The target is a phage ABA sandwich domain-containing protein from an unclassified Bosea.

Target sequence: MISEILIDEVERGFGSDPRLDADTLRALGFTSKGDGHWHFEGMTIWNSSRSVTKSLDLVIALVEWRLPDLEWHSSGQKTPCARYTAVIRSGSELGRNFEGTATSPARALLGAFLRAVRAERHGE

Starting minibinder sequence: SRREARRAEYRFLLGFTLARARFLQKWLDDMPDASEEDRREARRILRDARAVARDDSDDVDEQIERLRALNRRIRALIRRVRRAAA

Structure prediction before any mutation:
């Protein structure tokens, strides 16, 4: 279940957060097997070397695996307050935009991604 | 203005295409079972995206179409890679 509480924690938190990494992957449908990795429908995430609250590349992999028809951007620009934005959008004129704002590019894109997946699960 | 909107669309699409192409190259390089042909195509796509970025043409609509074509190539490659991984 992708709750608003989960999204808020992703966007408001700082740095790498292993508990939040696990909660996020579970909410996305991943399971942890005895091999030390996370698995869901042919995608594998190496638990020991990857963190969705830290790694922008890993979040991009999730977006491309789960939402390959959508476009995305994660800002590398920040204000002095280190606020980053990200967007996931349809390429069509009637598509929806999903935005995230967070303390890092990875967390911002992850926030946008969780909103997009939640919307898809609800048929939106 | 319409002109500003098209330039903003170009900048967004260019940034997306470059980031996506860089990710795709890294993803295939880290995949032991990826075919060499797919790895070469990922490298070509990144090279072609960078060529768009360095082109100083004033024809924004033409540049947008080049980026759209690159993204069709990227989506096709991703679909092939996902099928092989399944």
């Amino acid at each position: 279940m992708i709750s608003e509480i989960l999204i808020d924690e992703v966007e408001r938190g700082f740095g790498s957060d292993p508990r939040l990494d696990a909660d996020t992957l579970r909410a996305l449908g991943f399971t942890s097997k005895g091999d030390g990795h996370w698995h869901f429908e042919g995608m594998t995430i190496w638990n020991s070397s990857r963190s969705v609250t830290k790694s922008l590349d890993l979040v991009i992999a999730l977006v491309e695996w789960r939402l390959p028809d959508l476009e995305w951007h994660s800002s590398g620009q920040k204000t002095p307050c280190a606020r980053y934005t990200a967007v996931i959008r349809s390429g069509s004129e009637l598509g929806r935009n999903f935005e995230g704002t967070a303390t890092s590019p990875a967390r911002a894109l992850l926030g946008a991604f969780l909103r997009a997946v939640r919307a898809e699960r609800h048929g939106e | 203005s319409r002109r500003e909107a098209r330039r903003a669309e170009y900048r967004f699409l260019l940034g997306f295409t470059l980031a996506r192409a860089r990710f795709l190259q890294k993803w295939l390089d880290d995949m032991p079972d990826a075919s060499e042909e797919d790895r070469r195509e990922a490298r070509r796509i990144l090279r072609d995206a960078r060529a768009v970025a360095r082109d100083d043409s004033d024809d924004v609509d033409e540049q947008i179409e080049r980026l759209r074509a690159l993204n069709r190539r990227i989506r096709a490659l991703i679909r092939r890679v996902r099928r092989a991984a399944a």

Every structure and outcome described here is a computational prediction, not a measurement.

## Round 1: F16V

Phe16, in the binder's first helix, rests against the target's strand residues Glu71 and Trp72. With F16V, the design ranks far lower than the starting sequence, which remains the reference, the best design so far. The variant has no reliable predicted placement on the target. A short, branched valine probably cannot cover the surface that the flat ring reaches.

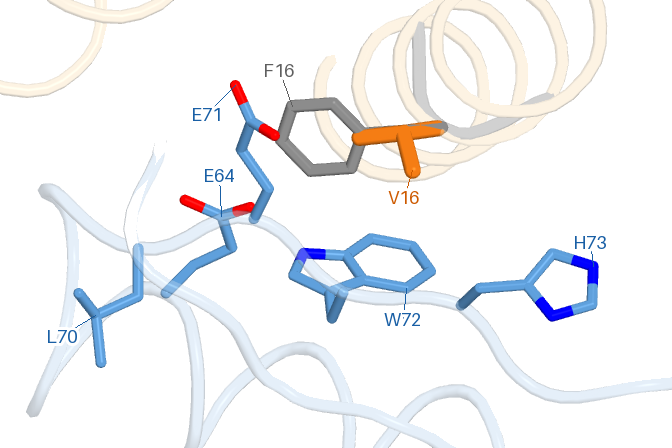
F16V is overlaid on the reference pose, with the old side chain in gray, the new one in orange, and target residues Glu64, Leu70, Glu71, Trp72 and His73 in blue. These views use one predicted model apiece and draw its polar contacts as dashes; the text follows the consensus of the predictions, so the two can differ.

## Round 2: R75K

R75K alters a residue in the binder's third helix that only grazes the target's loop residues Pro68 and Asp69. The substitution is predicted to stabilize the complex greatly, and the variant becomes the reference. Lys75 forms a salt bridge with target Asp69, while binder Arg82 loses its hydrogen bond to the backbone of target Trp65. Since the charge is unchanged, the gain likely comes from the shorter lysine placing it better beside the carboxylate.

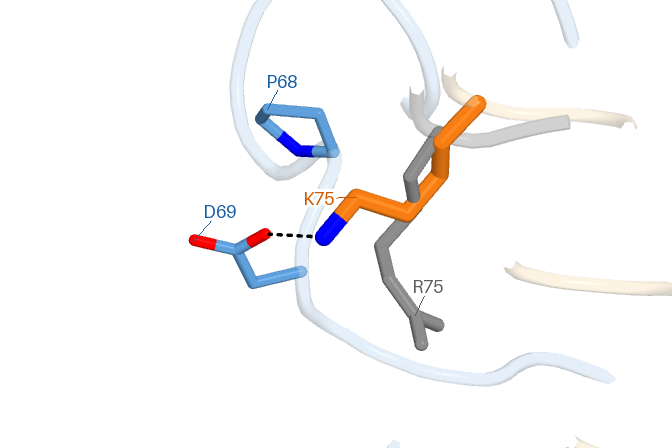
R75K is shown with target residues Pro68 and Asp69.

## Round 3: K26R

Lys26 in the binder's first helix makes a salt bridge with Asp57 on a target helix. K26R ranks higher and is carried forward alongside R75K. Arg26 keeps the bridge. Elsewhere, binder Phe23 gains packing against target Asp57 and binder Ile78 against target Glu64, while binder Glu9 loses its salt bridge to target Arg89. Arginine's reach and broad charged group may let the binder settle more closely against the target's helical surface.

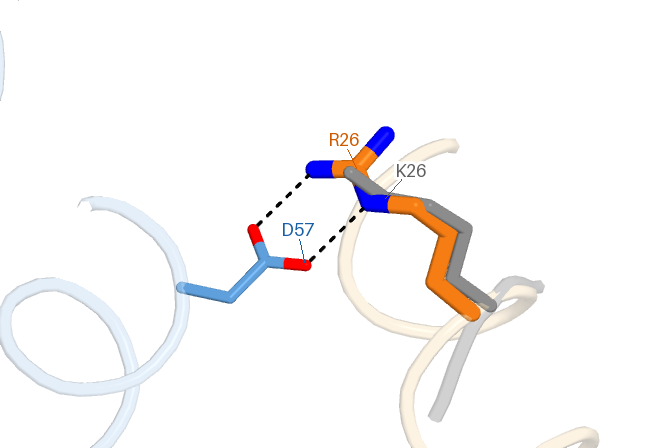
K26R is shown beside target Asp57.

## Round 4: K75Y

K75Y replaces the binder lysine that pairs with target Asp69. The design ranks far lower, so Lys75 stays. No trustworthy arrangement of the two chains emerges. Tyrosine is neutral and cannot form the salt bridge, and its rigid ring may also fit poorly against the loop.

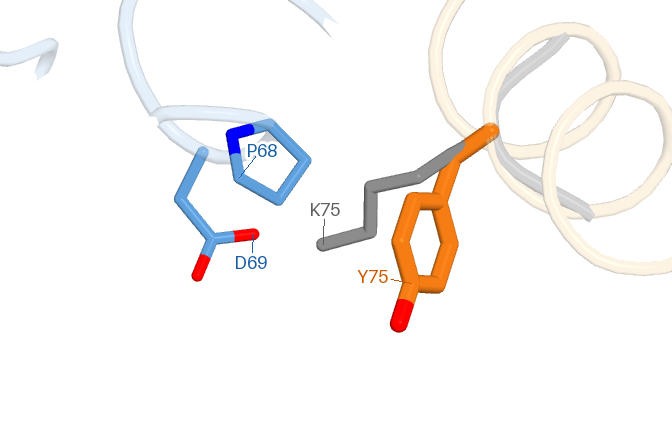
K75Y is laid onto the reference pose near target Pro68 and Asp69.

## Round 5: F16H

F16H exchanges the binder's phenyl ring, which lies against target Glu71 and Trp72, for an imidazole. The ranking is essentially unchanged, and the reference keeps Phe16. His16 preserves both packing contacts and adds a hydrogen bond to the backbone of target Trp72, while binder Phe12 gains contact with the same pair of residues. A compact, flat ring appears to be enough here. The new hydrogen bond may only repay the cost of taking a polar ring out of water.

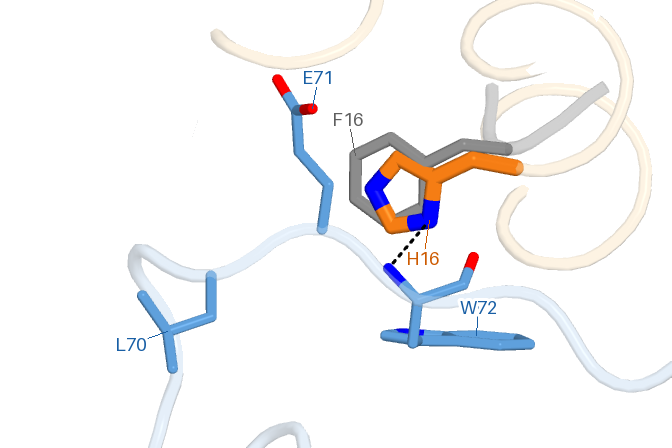
F16H is shown with target Leu70, Glu71 and Trp72.

## Round 6: A19F

Ala19 in the binder's first helix sits against target Trp72. A19F is predicted to destabilize the complex severely and is not kept. The variant cannot be placed on the target with confidence. The likely cause is crowding: where a methyl group already reaches the tryptophan, a phenyl ring would push the helix away.

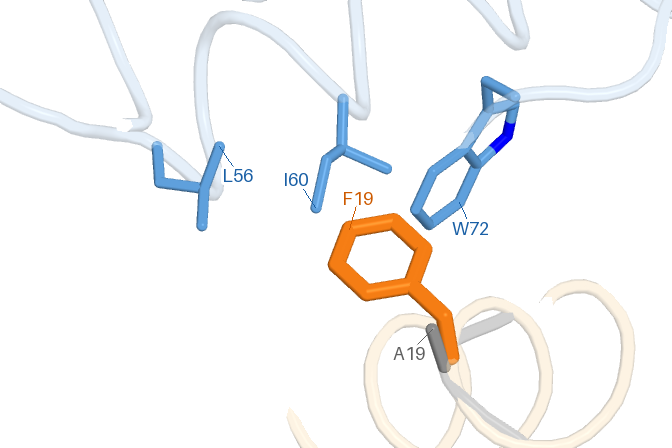
A19F is overlaid on the reference pose among target Leu56, Ile60 and Trp72.

## Round 7: F12I

F12I changes a residue in the binder's first helix that lies across the target's strand residues His73, Val87 and Arg89. This design ranks far lower, and Phe12 is retained. Ile12 only brushes target His73 and Arg89 and no longer packs against Val87. Binder Phe16 gains contact with target His73, and binder Arg82 recovers its hydrogen bond to the backbone of target Trp65. These gains apparently cannot make up for the surface that the aromatic ring covers.

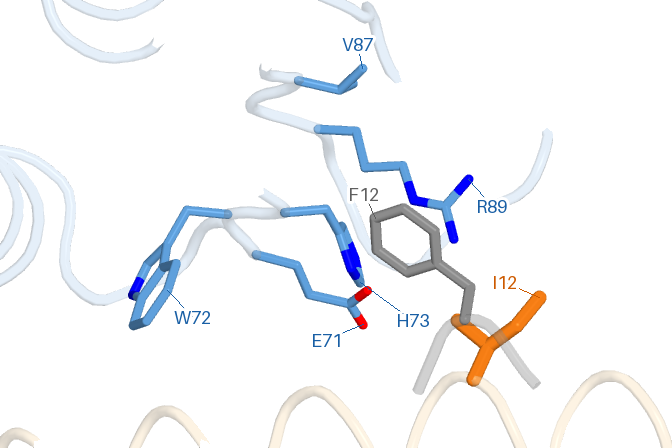
F12I is shown with target Glu71, Trp72, His73, Val87 and Arg89.

## Round 8: I78Y

Ile78, in the binder's third helix, leans on Glu64 of a target helix. I78Y ranks lower, leaving the reference as it is. Tyr78 still packs against target Glu64, so the contacts do not explain the drop. The larger side chain gains no additional partner.

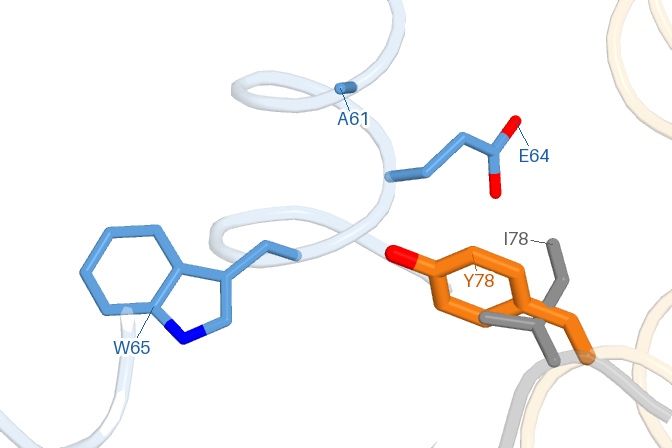
I78Y is shown near target Ala61, Glu64 and Trp65.

## Round 9: F16Y

F16Y adds a hydroxyl to the binder ring that contacts target Glu71 and Trp72. The substitution is predicted to destabilize the complex strongly, and Phe16 stays. The prediction yields no dependable binding geometry. Because histidine is tolerated, polarity alone is an unlikely cause. More plausibly, the hydroxyl makes the side chain too long for the space or ends up buried without a partner.

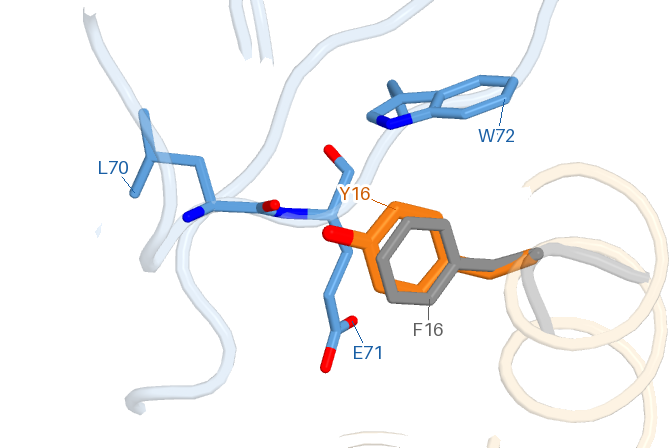
F16Y is laid onto the reference pose beside target Leu70, Glu71 and Trp72.

## Round 10: R82A

Arg82 in the binder's third helix rests on target Trp65, and R82A trims it to a methyl group. The variant ranks about level with the reference, which keeps Arg82. Ala82 makes no lasting contact with the target, suggesting that the arginine's packing contributes little.

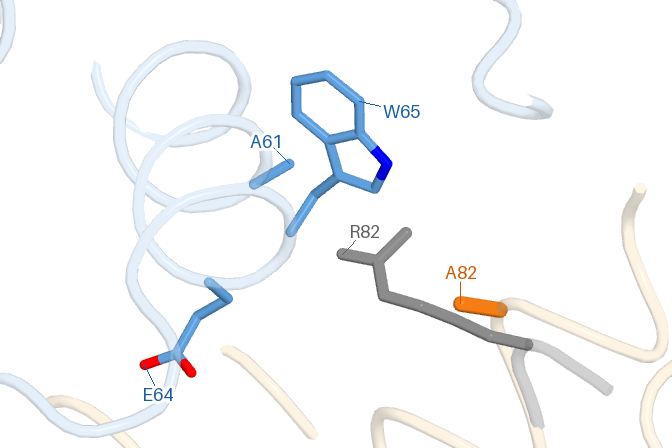
R82A is shown with target Ala61, Glu64 and Trp65.

## Round 11: F23E

Phe23 in the binder's first helix covers the target's helical residues Asp57, Ile60 and Ala61. With F23E, the design ranks far lower and is set aside. Its position on the target is uncertain. Glutamate probably hurts in two ways, removing a broad nonpolar face from target Ile60 and Ala61 and bringing negative charge near target Asp57 and Glu64.

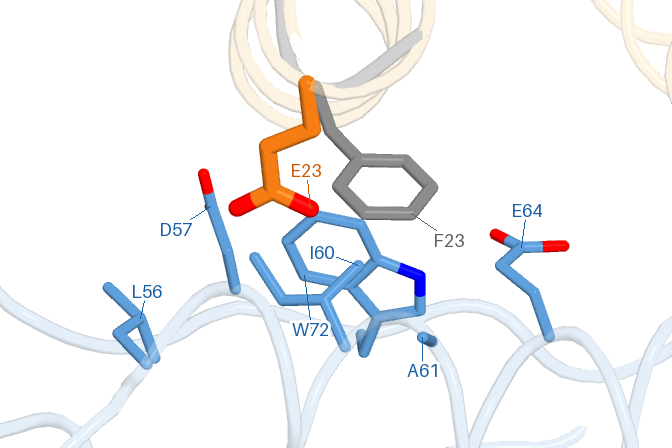
F23E is overlaid on the reference pose with target Leu56, Asp57, Ile60, Ala61, Glu64 and Trp72.

## Round 12: R68N

R68N replaces an arginine in the binder's third helix that forms a salt bridge with target Glu71 in the starting design but has no consistent target contact in the reference. A large destabilization of the complex is predicted, so Arg68 remains. Asn68 likewise has no steady partner. Binder Phe12 trades contact with target Val87 for Glu71, and binder Arg82 gains a hydrogen bond to the backbone of target Trp65. These shifts do not clearly account for so large a loss. Asparagine's poor helix propensity, or the removal of positive charge near an acidic surface, may contribute.

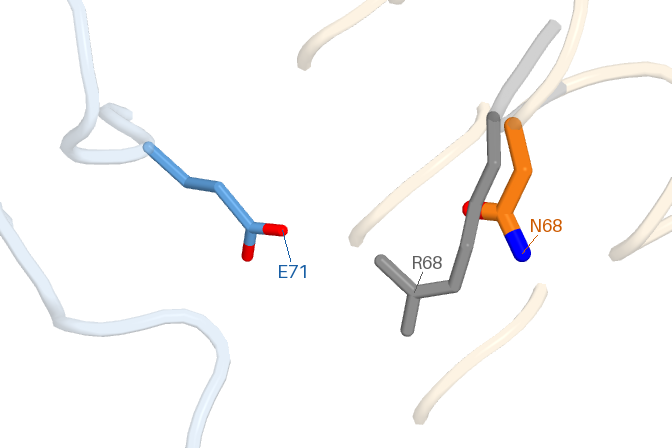
R68N is shown with target Glu71.

## Round 13: F16W

F16W puts an indole where the binder's phenyl ring meets target Glu71 and Trp72. The variant ranks far lower and is not adopted. Trp16 keeps both contacts, but binder Arg20 loses its packing against target Glu64 and its hydrogen bond to the backbone of target Pro68. The larger ring seems to fit only at the expense of its neighbor one helical turn away.

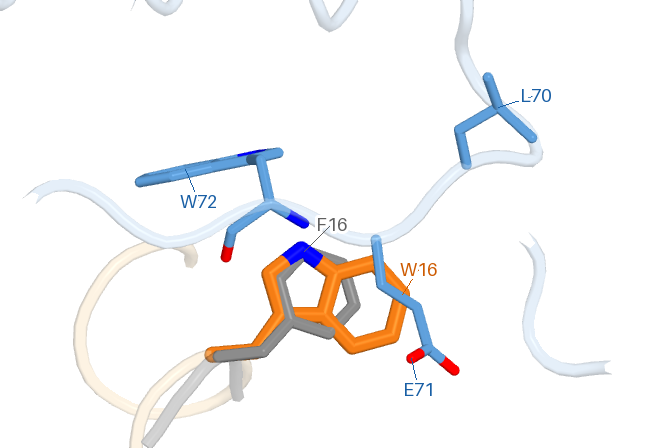
F16W is shown against target Leu70, Glu71 and Trp72.

## Round 14: R20I

Arg20 in the binder's first helix packs against target Glu64 and Trp72, forms a salt bridge with that glutamate, and donates a hydrogen bond to the backbone of target Pro68. R20I is predicted to destabilize the complex greatly, and the arginine stays. No convincing bound arrangement is found. Isoleucine can supply neither polar interaction and is probably too short to reproduce the packing.

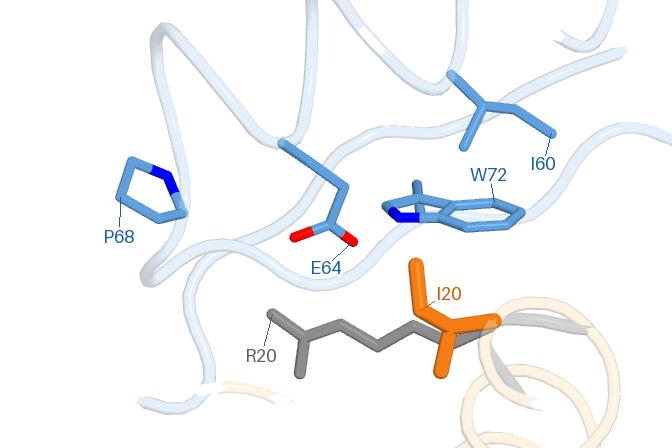
R20I is laid onto the reference pose among target Ile60, Glu64, Pro68 and Trp72.

## Round 15: F23L

F23L places an aliphatic side chain where the binder's ring covers target Asp57, Ile60 and Ala61. The design ranks far lower, and the reference is unchanged. The model cannot position this variant reliably. Hydrophobic character alone appears insufficient, as leucine lacks the reach and flat surface of an aromatic ring.

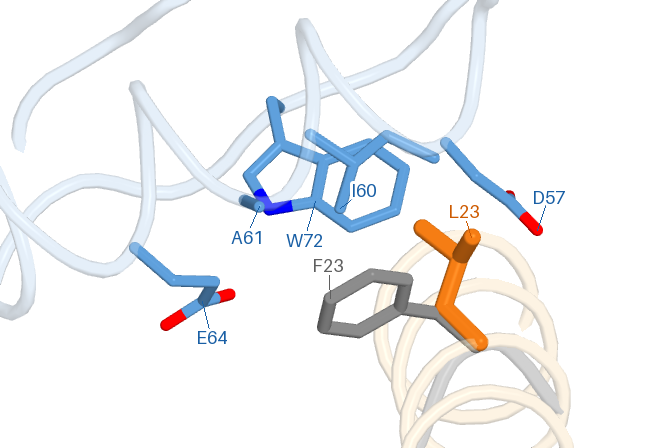
F23L is overlaid on the reference pose with target Asp57, Ile60, Ala61, Glu64 and Trp72.

## Round 16: F23W

F23W places an indole at the same binder position, where phenylalanine contacts target Asp57, Ile60 and Ala61. The substitution is predicted to stabilize the complex, and the variant becomes the reference. Trp23 retains those contacts, extends to target Glu64, and forms a hydrogen bond with the backbone of target Asp57. The gain likely reflects both the wider ring and its NH donor, whose separate contributions are unknown.

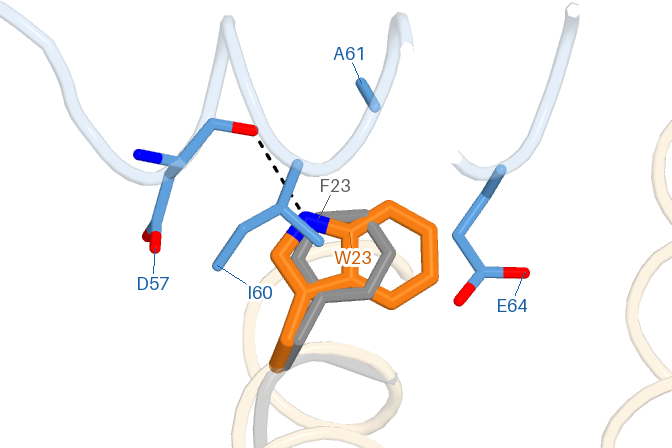
F23W is shown with target Asp57, Ile60, Ala61 and Glu64.

## The final design

The best design carries K26R/R75K/F23W. It ranks far higher than the starting sequence, and its interface is predicted with confidence.

Final sequence: SRREARRAEYRFLLGFTLARARWLQRWLDDMPDASEEDRREARRILRDARAVARDDSDDVDEQIERLRALNRRIKALIRRVRRAAA

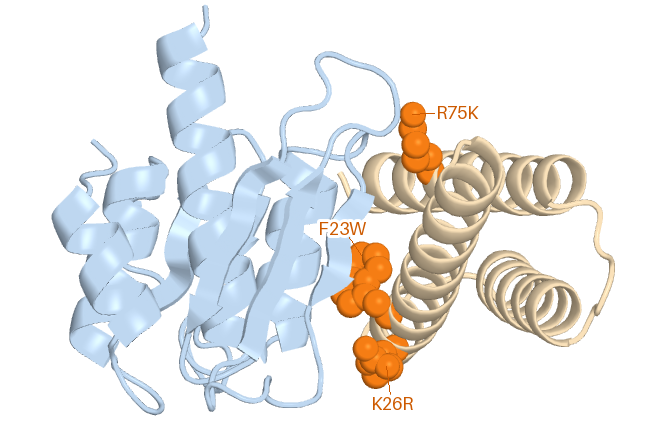
The whole final complex is shown with the target in pale blue, the binder in pale orange, and the side chains changed by K26R/R75K/F23W as orange spheres.

## What the predictions favor

The binder's first helix carries most of the interface. Against the target's strands, the predictions favor phenylalanine at binder position 12, spanning target His73, Val87 and Arg89, and a compact aromatic ring at position 16, against target Glu71 and Trp72. Phenylalanine and histidine both serve at 16, whereas valine, tyrosine and tryptophan all rank far lower. Binder position 19 appears to need a small side chain such as alanine to leave room for target Trp72.

Against the target's helical surface, the predictions favor a large aromatic residue at binder position 23, with tryptophan ahead of phenylalanine. They also favor positive charges matched to the target's acidic residues: binder Arg20 with Glu64, Arg26 with Asp57 and, from the third helix, Lys75 with Asp69. Lysine and arginine are worth comparing at such sites, since positions 26 and 75 prefer opposite choices.

Elsewhere in the binder's third helix, isoleucine is preferred to tyrosine at 78, and position 82 tolerates alanine. Arg68 is worth keeping even without a steady contact. On these predictions, the substitutions to avoid are those that remove the ring at binder position 12, 16 or 23, add bulk at 16 or 19, or give up the salt bridge at 20 or 75.